Substitutions in a Minibinder against an Anaerobic Reductase-Activating Protein

The target is the anaerobic ribonucleoside-triphosphate reductase-activating protein from Bacillota, shown here as a sequence that may be one domain of it.

Target sequence: MKIRLAGIVTDSFVDGPGIRATIFAQGCPHRCAGCHNPHTHDPLGGVEMELEAVLAEIGRARHIQGVTFSGGEPFEQAQAFAELARRLKTKDTHLVIYSGYTFETLYARSRSDGAVFDLLSLADWLVDGPYVESLRDLSLPFRGSRNQRILLCKESMAAGRALQAMA

Starting binder sequence: GLTPAQARKKAKLEVLRKEIFREARGIVRANIRLMDKVDETGALGRGEKERMKAALPAGVDQVRETYYALIKLVNEAEQ

Predicted structure:
């Protein structure tokens, strides 16, 4: 199975608790003004990789406390990211997902899209919401703008509503 | 908007934010290299290596807290 990525870093301290391996998805439909990653917007950009190669790179990063899916938009490749998440969860890996969609949009989609359902069900945290430049606040941990939320993802799925992990 | 003086200050503060991030990331990378040295040694068993590496998350948490505190101060100076 293949996945299209803008990049992988294995030393992020700003994408979730501890040190993260951050997997940057290629392709993003959101077109946020002032987007920090405009090179990720083109769905035909980046590099197509085998999931096994991605897992091997994560496995070489022995000092990480978890994995974060970010980039462009991971939910535009929900099937591939769900399979990657399943493989990571065999080792109880802490998983954070960034999405420009809100939880409410993704939850509604999950009712008719099994890959979206699976990916949401595997994540520990969801950082949801588009970047909004007029609400920019780079002092917020793990966020770029004040509209974004850090959600307890599987608990939110079980409740059918957004449950915040922190303010 | 901005006056020329305000625009110059904003530009300098954006450079400062980037410099703070780069230095904080450098500290995190140095910690990773130290833990790589622990892993490479033949002098320690696996359990000893894991105990030594357990310090890394706490150190990264402190760097992150300091980073965000500094960014908050930069934001206040821009006001």
């Amino acid at each position: 199975m293949k996945i299209r990525l803008a990049g992988i870093v294995t030393d992020s301290f700003v994408d979730g608790p501890g040190i993260r391996a951050t997997i940057f998805a290629q392709g993003c439909p959101h077109r946020c003004a002032g987007c920090h990653n405009p090179h990720t917007h083109d769905p035909l950009g980046g590099v197509e990789m085998e999931l096994e190669a991605v897992l091997a790179e994560i496995g070489r990063a022995r000092h990480i406390q978890g994995v974060t899916f970010s980039g462009g938009e991971p939910f535009e490749q929900a099937q591939a990211f769900a399979e990657l998440a399943r493989r990571l969860k065999t080792k109880d890996t802490h998983l954070v997902i960034y999405s420009g969609y809100t939880f409410e949009t993704l939850y509604a989609r999950s009712r008719s899209d099994g890959a979206v359902f699976d990916l949401l069900s595997l994540a520990d945290w969801l950082v949801d919401g588009p970047y909004v430049e007029s609400l920019r606040d780079l002092s917020l941990p793990f966020r770029g703008s004040r509209n974004q939320r850090i959600l307890l993802c599987k608990e939110s799925m079980a409740a059918g509503r957004a449950l915040q992990a922190m303010a | 908007g901005l006056t020329p003086a305000q625009a110059r200050k904003k530009a300098k503060l954006e450079v400062l934010r980037k410099e703070i991030f780069r230095e904080a990331r450098g500290i995190v990378r140095a910690n990773i290299r130290l833990m790589d040295k622990v892993d490479e040694t033949g002098a320690l068993g696996r359990g000893e290596k894991e105990r030594m590496k357990a310090a890394l998350p706490a150190g990264v948490d402190q760097v992150r807290e300091t980073y965000y505190a500094l960014i908050k101060l930069v934001n206040e100076a821009e006001q």

Every structure and binding effect described here is computed, not measured in an experiment.

1. The first candidate carries Y68N, on the binder's helix 2. In the parent, which is the starting design, binder Tyr68 packs against Ser139, Leu140 and Pro141 of the target, and its side chain hydrogen-bonds to the backbone of the target's Phe142. Predicted affinity decreases sharply, and the parent stays. Asn68 only grazes Leu138, Ser139, Leu140 and Pro141, and the hydrogen bond is gone. A likely reason is size: asparagine is smaller than tyrosine and has no aromatic ring to cover this loop.

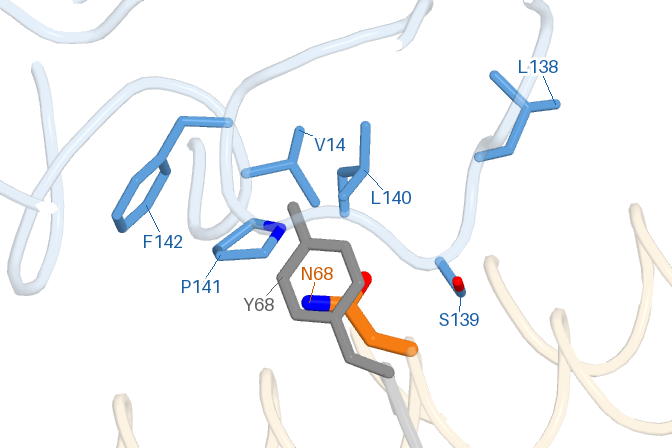
Close-up of Y68N, with the old side chain in gray, the new one in orange and target residues Val14, Leu138, Ser139, Leu140, Pro141 and Phe142 in blue. These views use one predicted model apiece and draw its polar contacts as dashes; only those that persist from model to model count as bonds in the text.

2. Next comes F21W, on the binder's helix 1. Phe21 packs against the target's Phe13 and Val14, so this substitution trades one aromatic side chain for a larger one. The model ranks the candidate below the parent: predicted affinity decreases, and Phe21 is kept. Trp21 still packs against both Phe13 and Val14, so the listed contacts do not explain the loss. The extra bulk of tryptophan may carry a cost that they do not show.

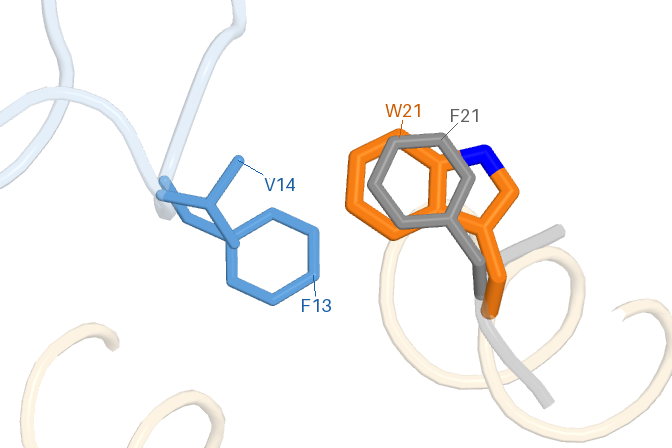
Close-up of F21W beside the target's Phe13 and Val14.

3. The third candidate tests R64Y, on helix 2 of the binder. Arg64 does two jobs in the parent: its side chain hydrogen-bonds to the backbone of the target's Phe13, and it packs against Phe13 and Phe142. With tyrosine there, predicted affinity decreases by a large margin, and the parent is unchanged. The model cannot place Tyr64 reliably, so no new contacts can be described. One plausible inference is that tyrosine, lacking arginine's long, charged side chain, cannot replace both roles.

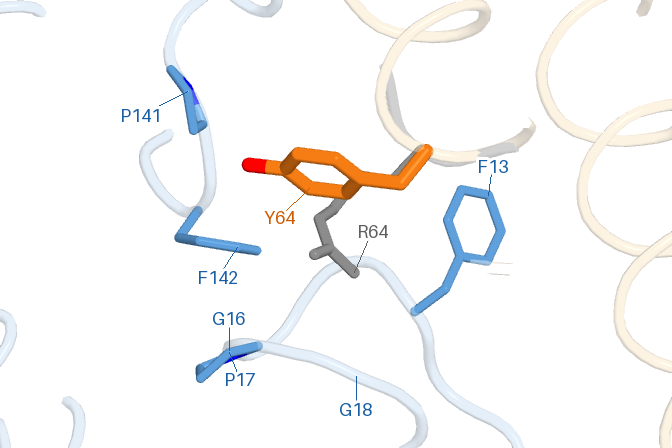
Close-up of R64Y near the target's Phe13, Gly16, Pro17, Gly18, Pro141 and Phe142.

4. I71W lies further along helix 2, where the binder's Ile71 packs against Leu138 and Ser139 of the target. The substitution puts a much larger aromatic side chain at this spot. There is a large decrease in predicted affinity, so the parent carries on with Ile71. Trp71 keeps Leu138 but loses Ser139. Elsewhere, binder Glu14 loses its salt bridge with the target's Arg136, and binder Phe21 loses Val14, while binder Arg29 gains packing on Asp11 and Val60 gains packing on Phe13. Tryptophan is probably too bulky to fit here without disturbing its surroundings.

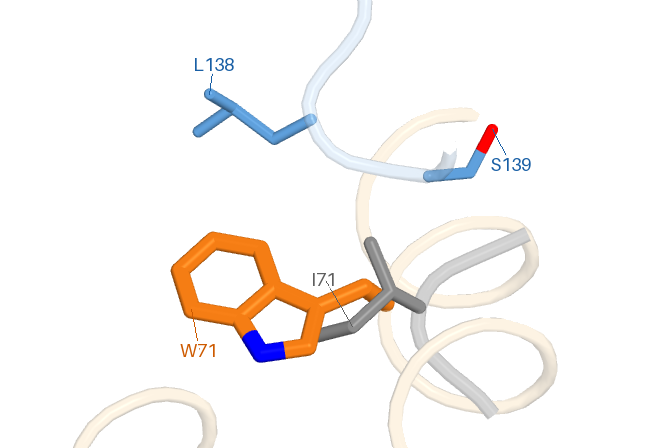
Close-up of I71W beside the target's Leu138 and Ser139.

5. Two substitutions arrive together in this candidate: I32S on helix 1 and Y67F on helix 2. Binder Ile32 packs against the target's Asp11, Ile19 and His63; binder Tyr67 packs against Phe13 and Val14. Together they bring a large decrease in predicted affinity, and neither is carried forward. Ser32 makes only slight contact with Ile19 and His63, whereas Phe67 keeps both of tyrosine's partners. Binder Leu56 also loses Ile19. The contacts suggest that serine, small and polar, leaves the target's Ile19 poorly covered, though this pair alone cannot divide the blame.

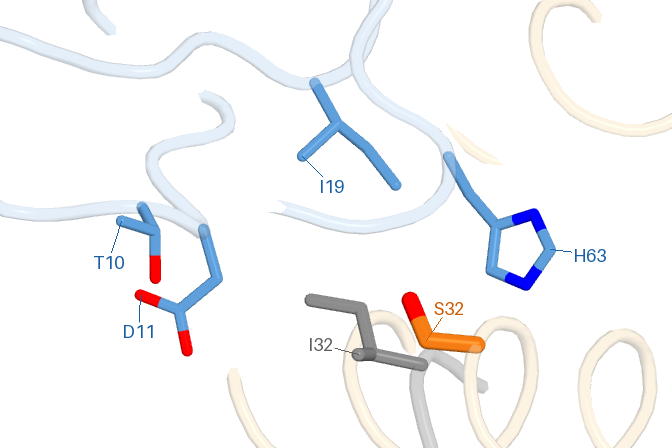
Close-up of I32S near the target's Thr10, Asp11, Ile19 and His63.

6. Y67M returns to position 67 on helix 2, where the parent's Tyr67 packs against the target's Phe13 and Val14. Methionine is hydrophobic but has no ring. Predicted affinity decreases, and the parent holds its place. Met67 keeps Phe13 but not Val14. Binder Asp61 gains a hydrogen bond to the backbone of the target's Gly18, yet two salt bridges disappear, Glu14 with Arg136 and Arg25 with Asp11. Binder Arg17 also no longer sits near the like-charged Arg136. The loss of the aromatic face is a reasonable explanation for the weaker prediction.

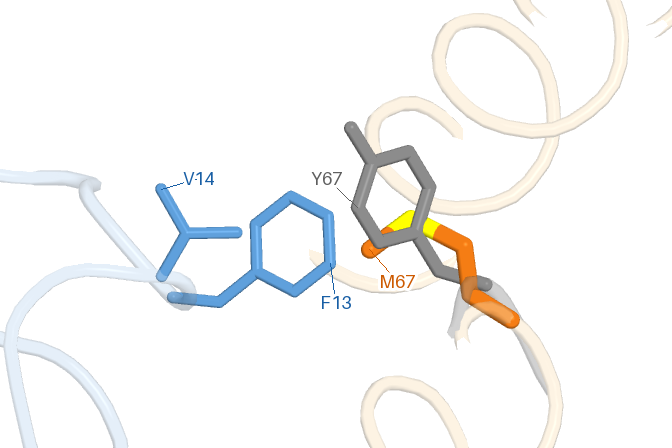
Close-up of Y67M beside the target's Phe13 and Val14.

7. This candidate combines F21V on helix 1 with Y68I on helix 2. In the parent, binder Phe21 covers the target's Phe13 and Val14, while Tyr68 packs on Ser139, Leu140 and Pro141 and hydrogen-bonds to the backbone of Phe142. Predicted affinity decreases greatly, and the parent remains. Val21 makes no steady contact with the target; Ile68 keeps Ser139 and Pro141 only. Binder Asp39 gains a salt bridge with Arg62 and Asp61 a hydrogen bond to the backbone of Gly18, but Arg25 loses its salt bridge with Asp11. Both substitutions remove an aromatic ring, which probably matters, but their shares cannot be separated.

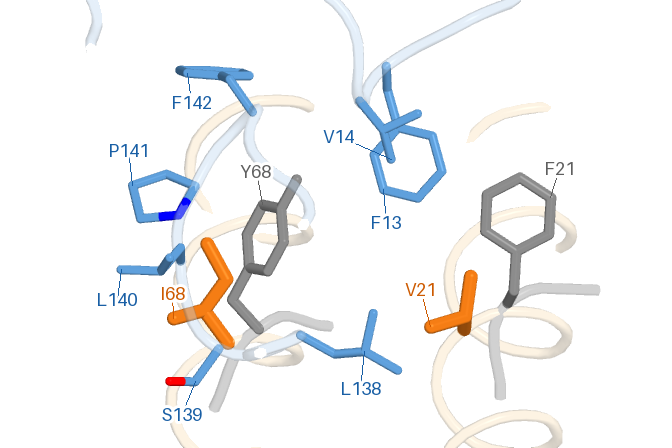
Close-up of Y68I and F21V near the target's Phe13, Val14, Leu138, Ser139, Leu140, Pro141 and Phe142.

8. A24L on helix 1 and V60Y on helix 2 are made together. The small Ala24 of the binder packs against the target's Phe13, and binder Val60 sits against Gly18 and Ile19. The outcome is a large decrease in predicted affinity, with the parent retained. Leu24 still packs on Phe13; Tyr60 keeps Ile19 but loses Gly18. Binder Val63 gains Phe13, while Leu56 loses Ile19 and Pro57 loses Gln65. Both new side chains are larger, so crowding is a fair inference, without showing which one does more harm.

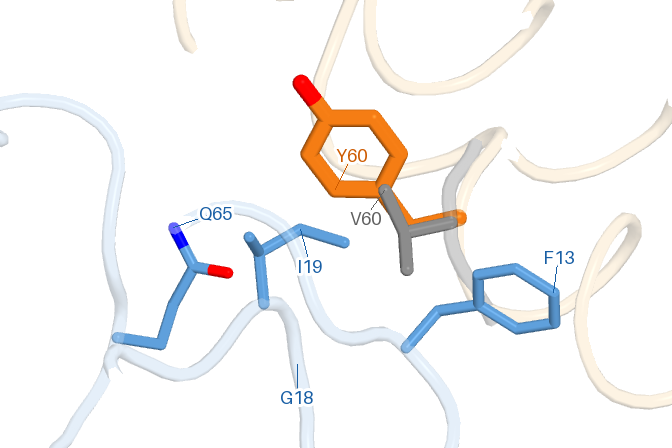
Close-up of V60Y near the target's Phe13, Gly18, Ile19 and Gln65.

9. D61F changes a residue at the margin of the interface. Asp61, on the binder's helix 2, makes only slight contact with the target's Gly18. Even so, predicted affinity decreases when phenylalanine replaces it, and Asp61 stays in the parent. Phe61 finds no steady contact on the target. Binder Arg29 gains packing on Asp11, but Arg64 loses its hydrogen bond to the backbone of Phe13. A large hydrophobic side chain without a partner offers little, and the lost hydrogen bond fits the weaker prediction.

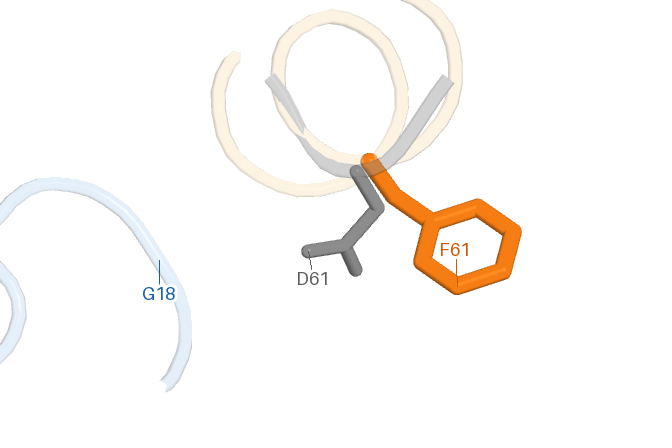
Close-up of D61F near the target's Gly18.

10. N31L on helix 1 and I71M on helix 2 form the next pair. Binder Asn31 makes no steady contact with the target, and Ile71 packs against Leu138 and Ser139. Predicted affinity increases, so this candidate becomes the parent, carrying both Leu31 and Met71. Leu31 still touches nothing steadily, and Met71 keeps both of isoleucine's partners. Binder Asn75 gains hydrogen bonds to the target's Asp137 and Ser139, while Arg25 loses its salt bridge with Asp11 and Val60 loses Gly18. The new hydrogen bonds may help, but the pair does not reveal which substitution is responsible.

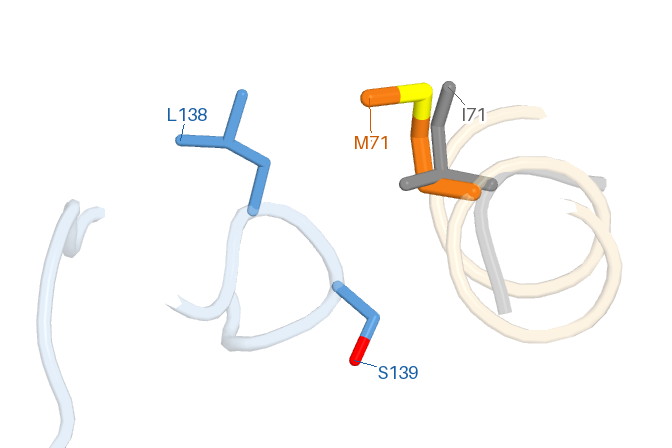
Close-up of I71M beside the target's Leu138 and Ser139.

11. Against the new parent, V60L and Y68D are tried together, both on helix 2. Binder Val60 now packs on the target's Ile19, and Tyr68 keeps its packing on Ser139, Leu140 and Pro141 and its hydrogen bond to the backbone of Phe142. The candidate falls far behind: predicted affinity decreases strongly, and the parent is kept. Neither Leu60 nor Asp68 can be placed with confidence. Aspartate is small and charged, a probable mismatch for the surface that tyrosine covers, but the share due to V60L is unknown.

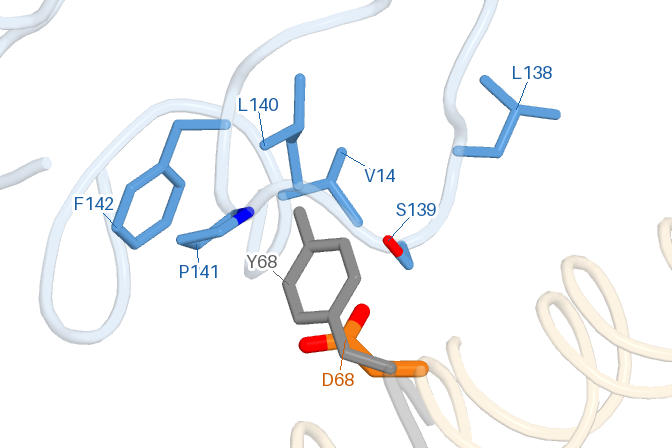
Close-up of Y68D near the target's Val14, Leu138, Ser139, Leu140, Pro141 and Phe142.

12. E14R on helix 1 is paired with Y67K on helix 2. In the parent, binder Glu14 forms a salt bridge with the target's Arg136, and Tyr67 packs on Phe13 and Val14. Predicted affinity decreases, leaving the parent in place. Arg14 has no steady contact, and Lys67 keeps only Phe13. Binder Arg25, Met35 and Asp36 gain packing on Phe13, His63 and Arg62 respectively; Ile32 loses Asp11 and His63, and Arg64 loses its hydrogen bond to the backbone of Gly18. Reversing the charge opposite Arg136 probably hurts, though Y67K may contribute as well.

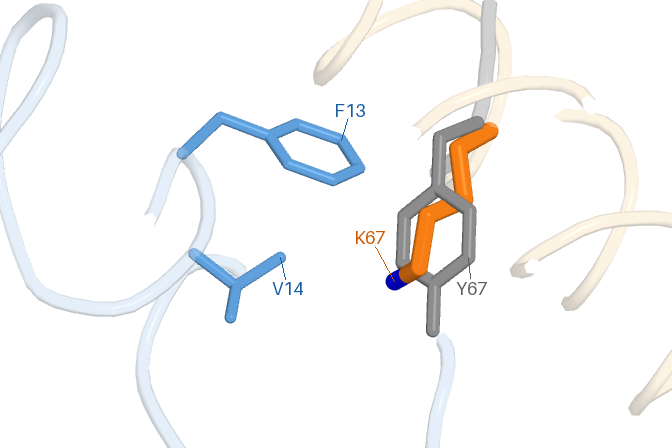
Close-up of Y67K beside the target's Phe13 and Val14.

13. P57L sits on the binder's helix 2, where Pro57 packs against the target's Gln65. Leucine offers a longer, more flexible hydrophobic side chain. Here predicted affinity increases, and the parent now carries Leu57 alongside Leu31 and Met71. Leu57 keeps Gln65 and adds Ile19. Binder Met35 also gains Ile19 and His63, while Ile32 loses His63 and Leu56 loses Ile19. The likely benefit is greater hydrophobic cover over the target's Ile19.

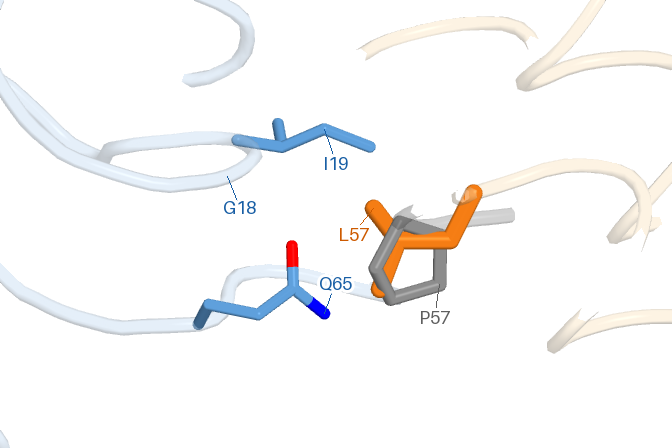
Close-up of P57L near the target's Gly18, Ile19 and Gln65.

14. V28M and D36Q both fall on helix 1. Binder Val28 packs on the target's Phe13; Asp36 forms a salt bridge with Arg62 and a hydrogen bond to His63. Predicted affinity decreases, so neither substitution is adopted. Met28 keeps Phe13 and adds Ile19, but Gln36 has only slight contact with His63. Binder Arg25 regains its salt bridge with Asp11, Ile32 gains His63 and Arg64 gains Gly18, whereas Arg29 loses its packing on Asp11 and Met35 loses His63. Uncharged glutamine cannot form the salt bridge with Arg62, a plausible cause, although V28M is not cleared.

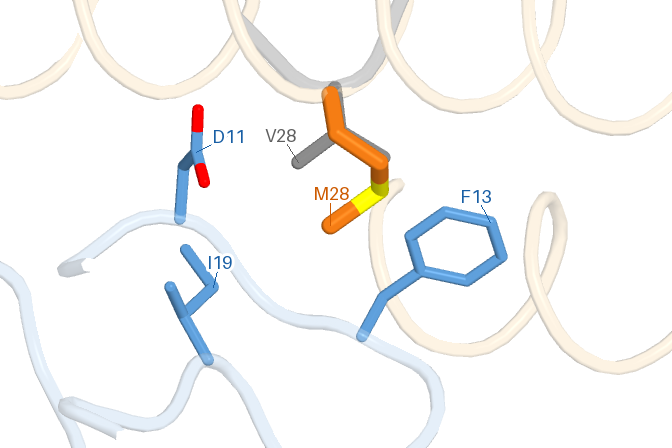
Close-up of V28M near the target's Asp11, Phe13 and Ile19.

15. Y67F is now tried alone on helix 2, removing only the hydroxyl group from the binder's Tyr67, which packs against the target's Phe13 and Val14. Predicted affinity is essentially unchanged, and the parent keeps tyrosine. Phe67 packs against the same two residues. The ring, rather than the hydroxyl, therefore seems to be what counts here. This also makes I32S the likelier source of the loss in candidate 5, although that test used an earlier parent.

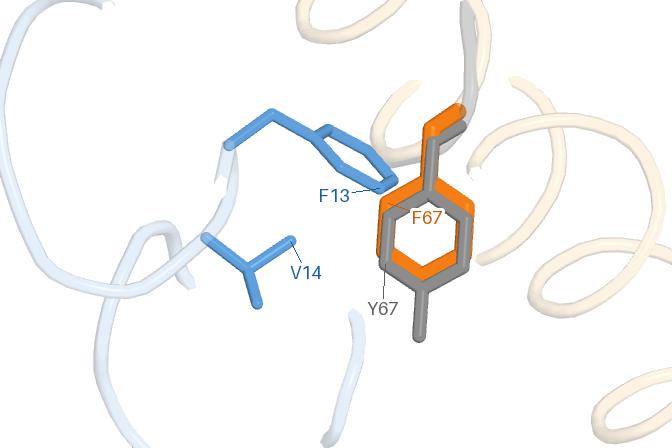
Close-up of Y67F beside the target's Phe13 and Val14.

The best design overall is candidate 13, which differs from the start by N31L, I71M and P57L. Its predicted affinity is far higher than that of the starting design, and its interface is modelled with confidence.

Final binder sequence: GLTPAQARKKAKLEVLRKEIFREARGIVRALIRLMDKVDETGALGRGEKERMKAALLAGVDQVRETYYALMKLVNEAEQ

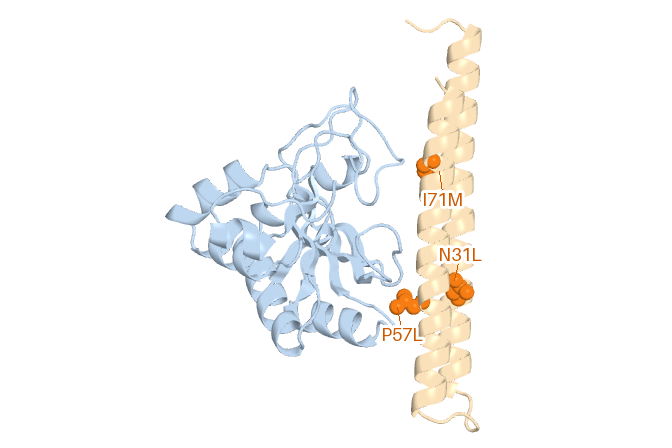
The whole final complex, with the target in pale blue, the binder in pale orange and the side chains that differ from the start as orange spheres.

What does this target want from a binder? The predictions favor aromatic side chains facing its Phe13 and Val14: phenylalanine at binder position 21, and tyrosine or phenylalanine at 67. At 68 they favor tyrosine, which covers Ser139 to Pro141 and reaches the backbone of Phe142; every replacement tried there ranks far lower, though only Y68N was tested alone. Arginine at 64 suits the Phe13 and Phe142 region.

Around the target's Ile19, the predictions favor hydrophobic side chains of moderate size: leucine at 57, valine at 60 and isoleucine at 32. The evidence at 60 and 32 comes from paired substitutions. Methionine works at 71 in the best design, while tryptophan there is strongly disfavored.

Charge should complement the target. Acidic residues at 14 and 36 pair with Arg136 and Arg62, and both paired tests that remove one of them rank lower. What to avoid, then, is small or charged side chains at 68, extra bulk at 71 and probably at 60, and an unpartnered hydrophobic at 61.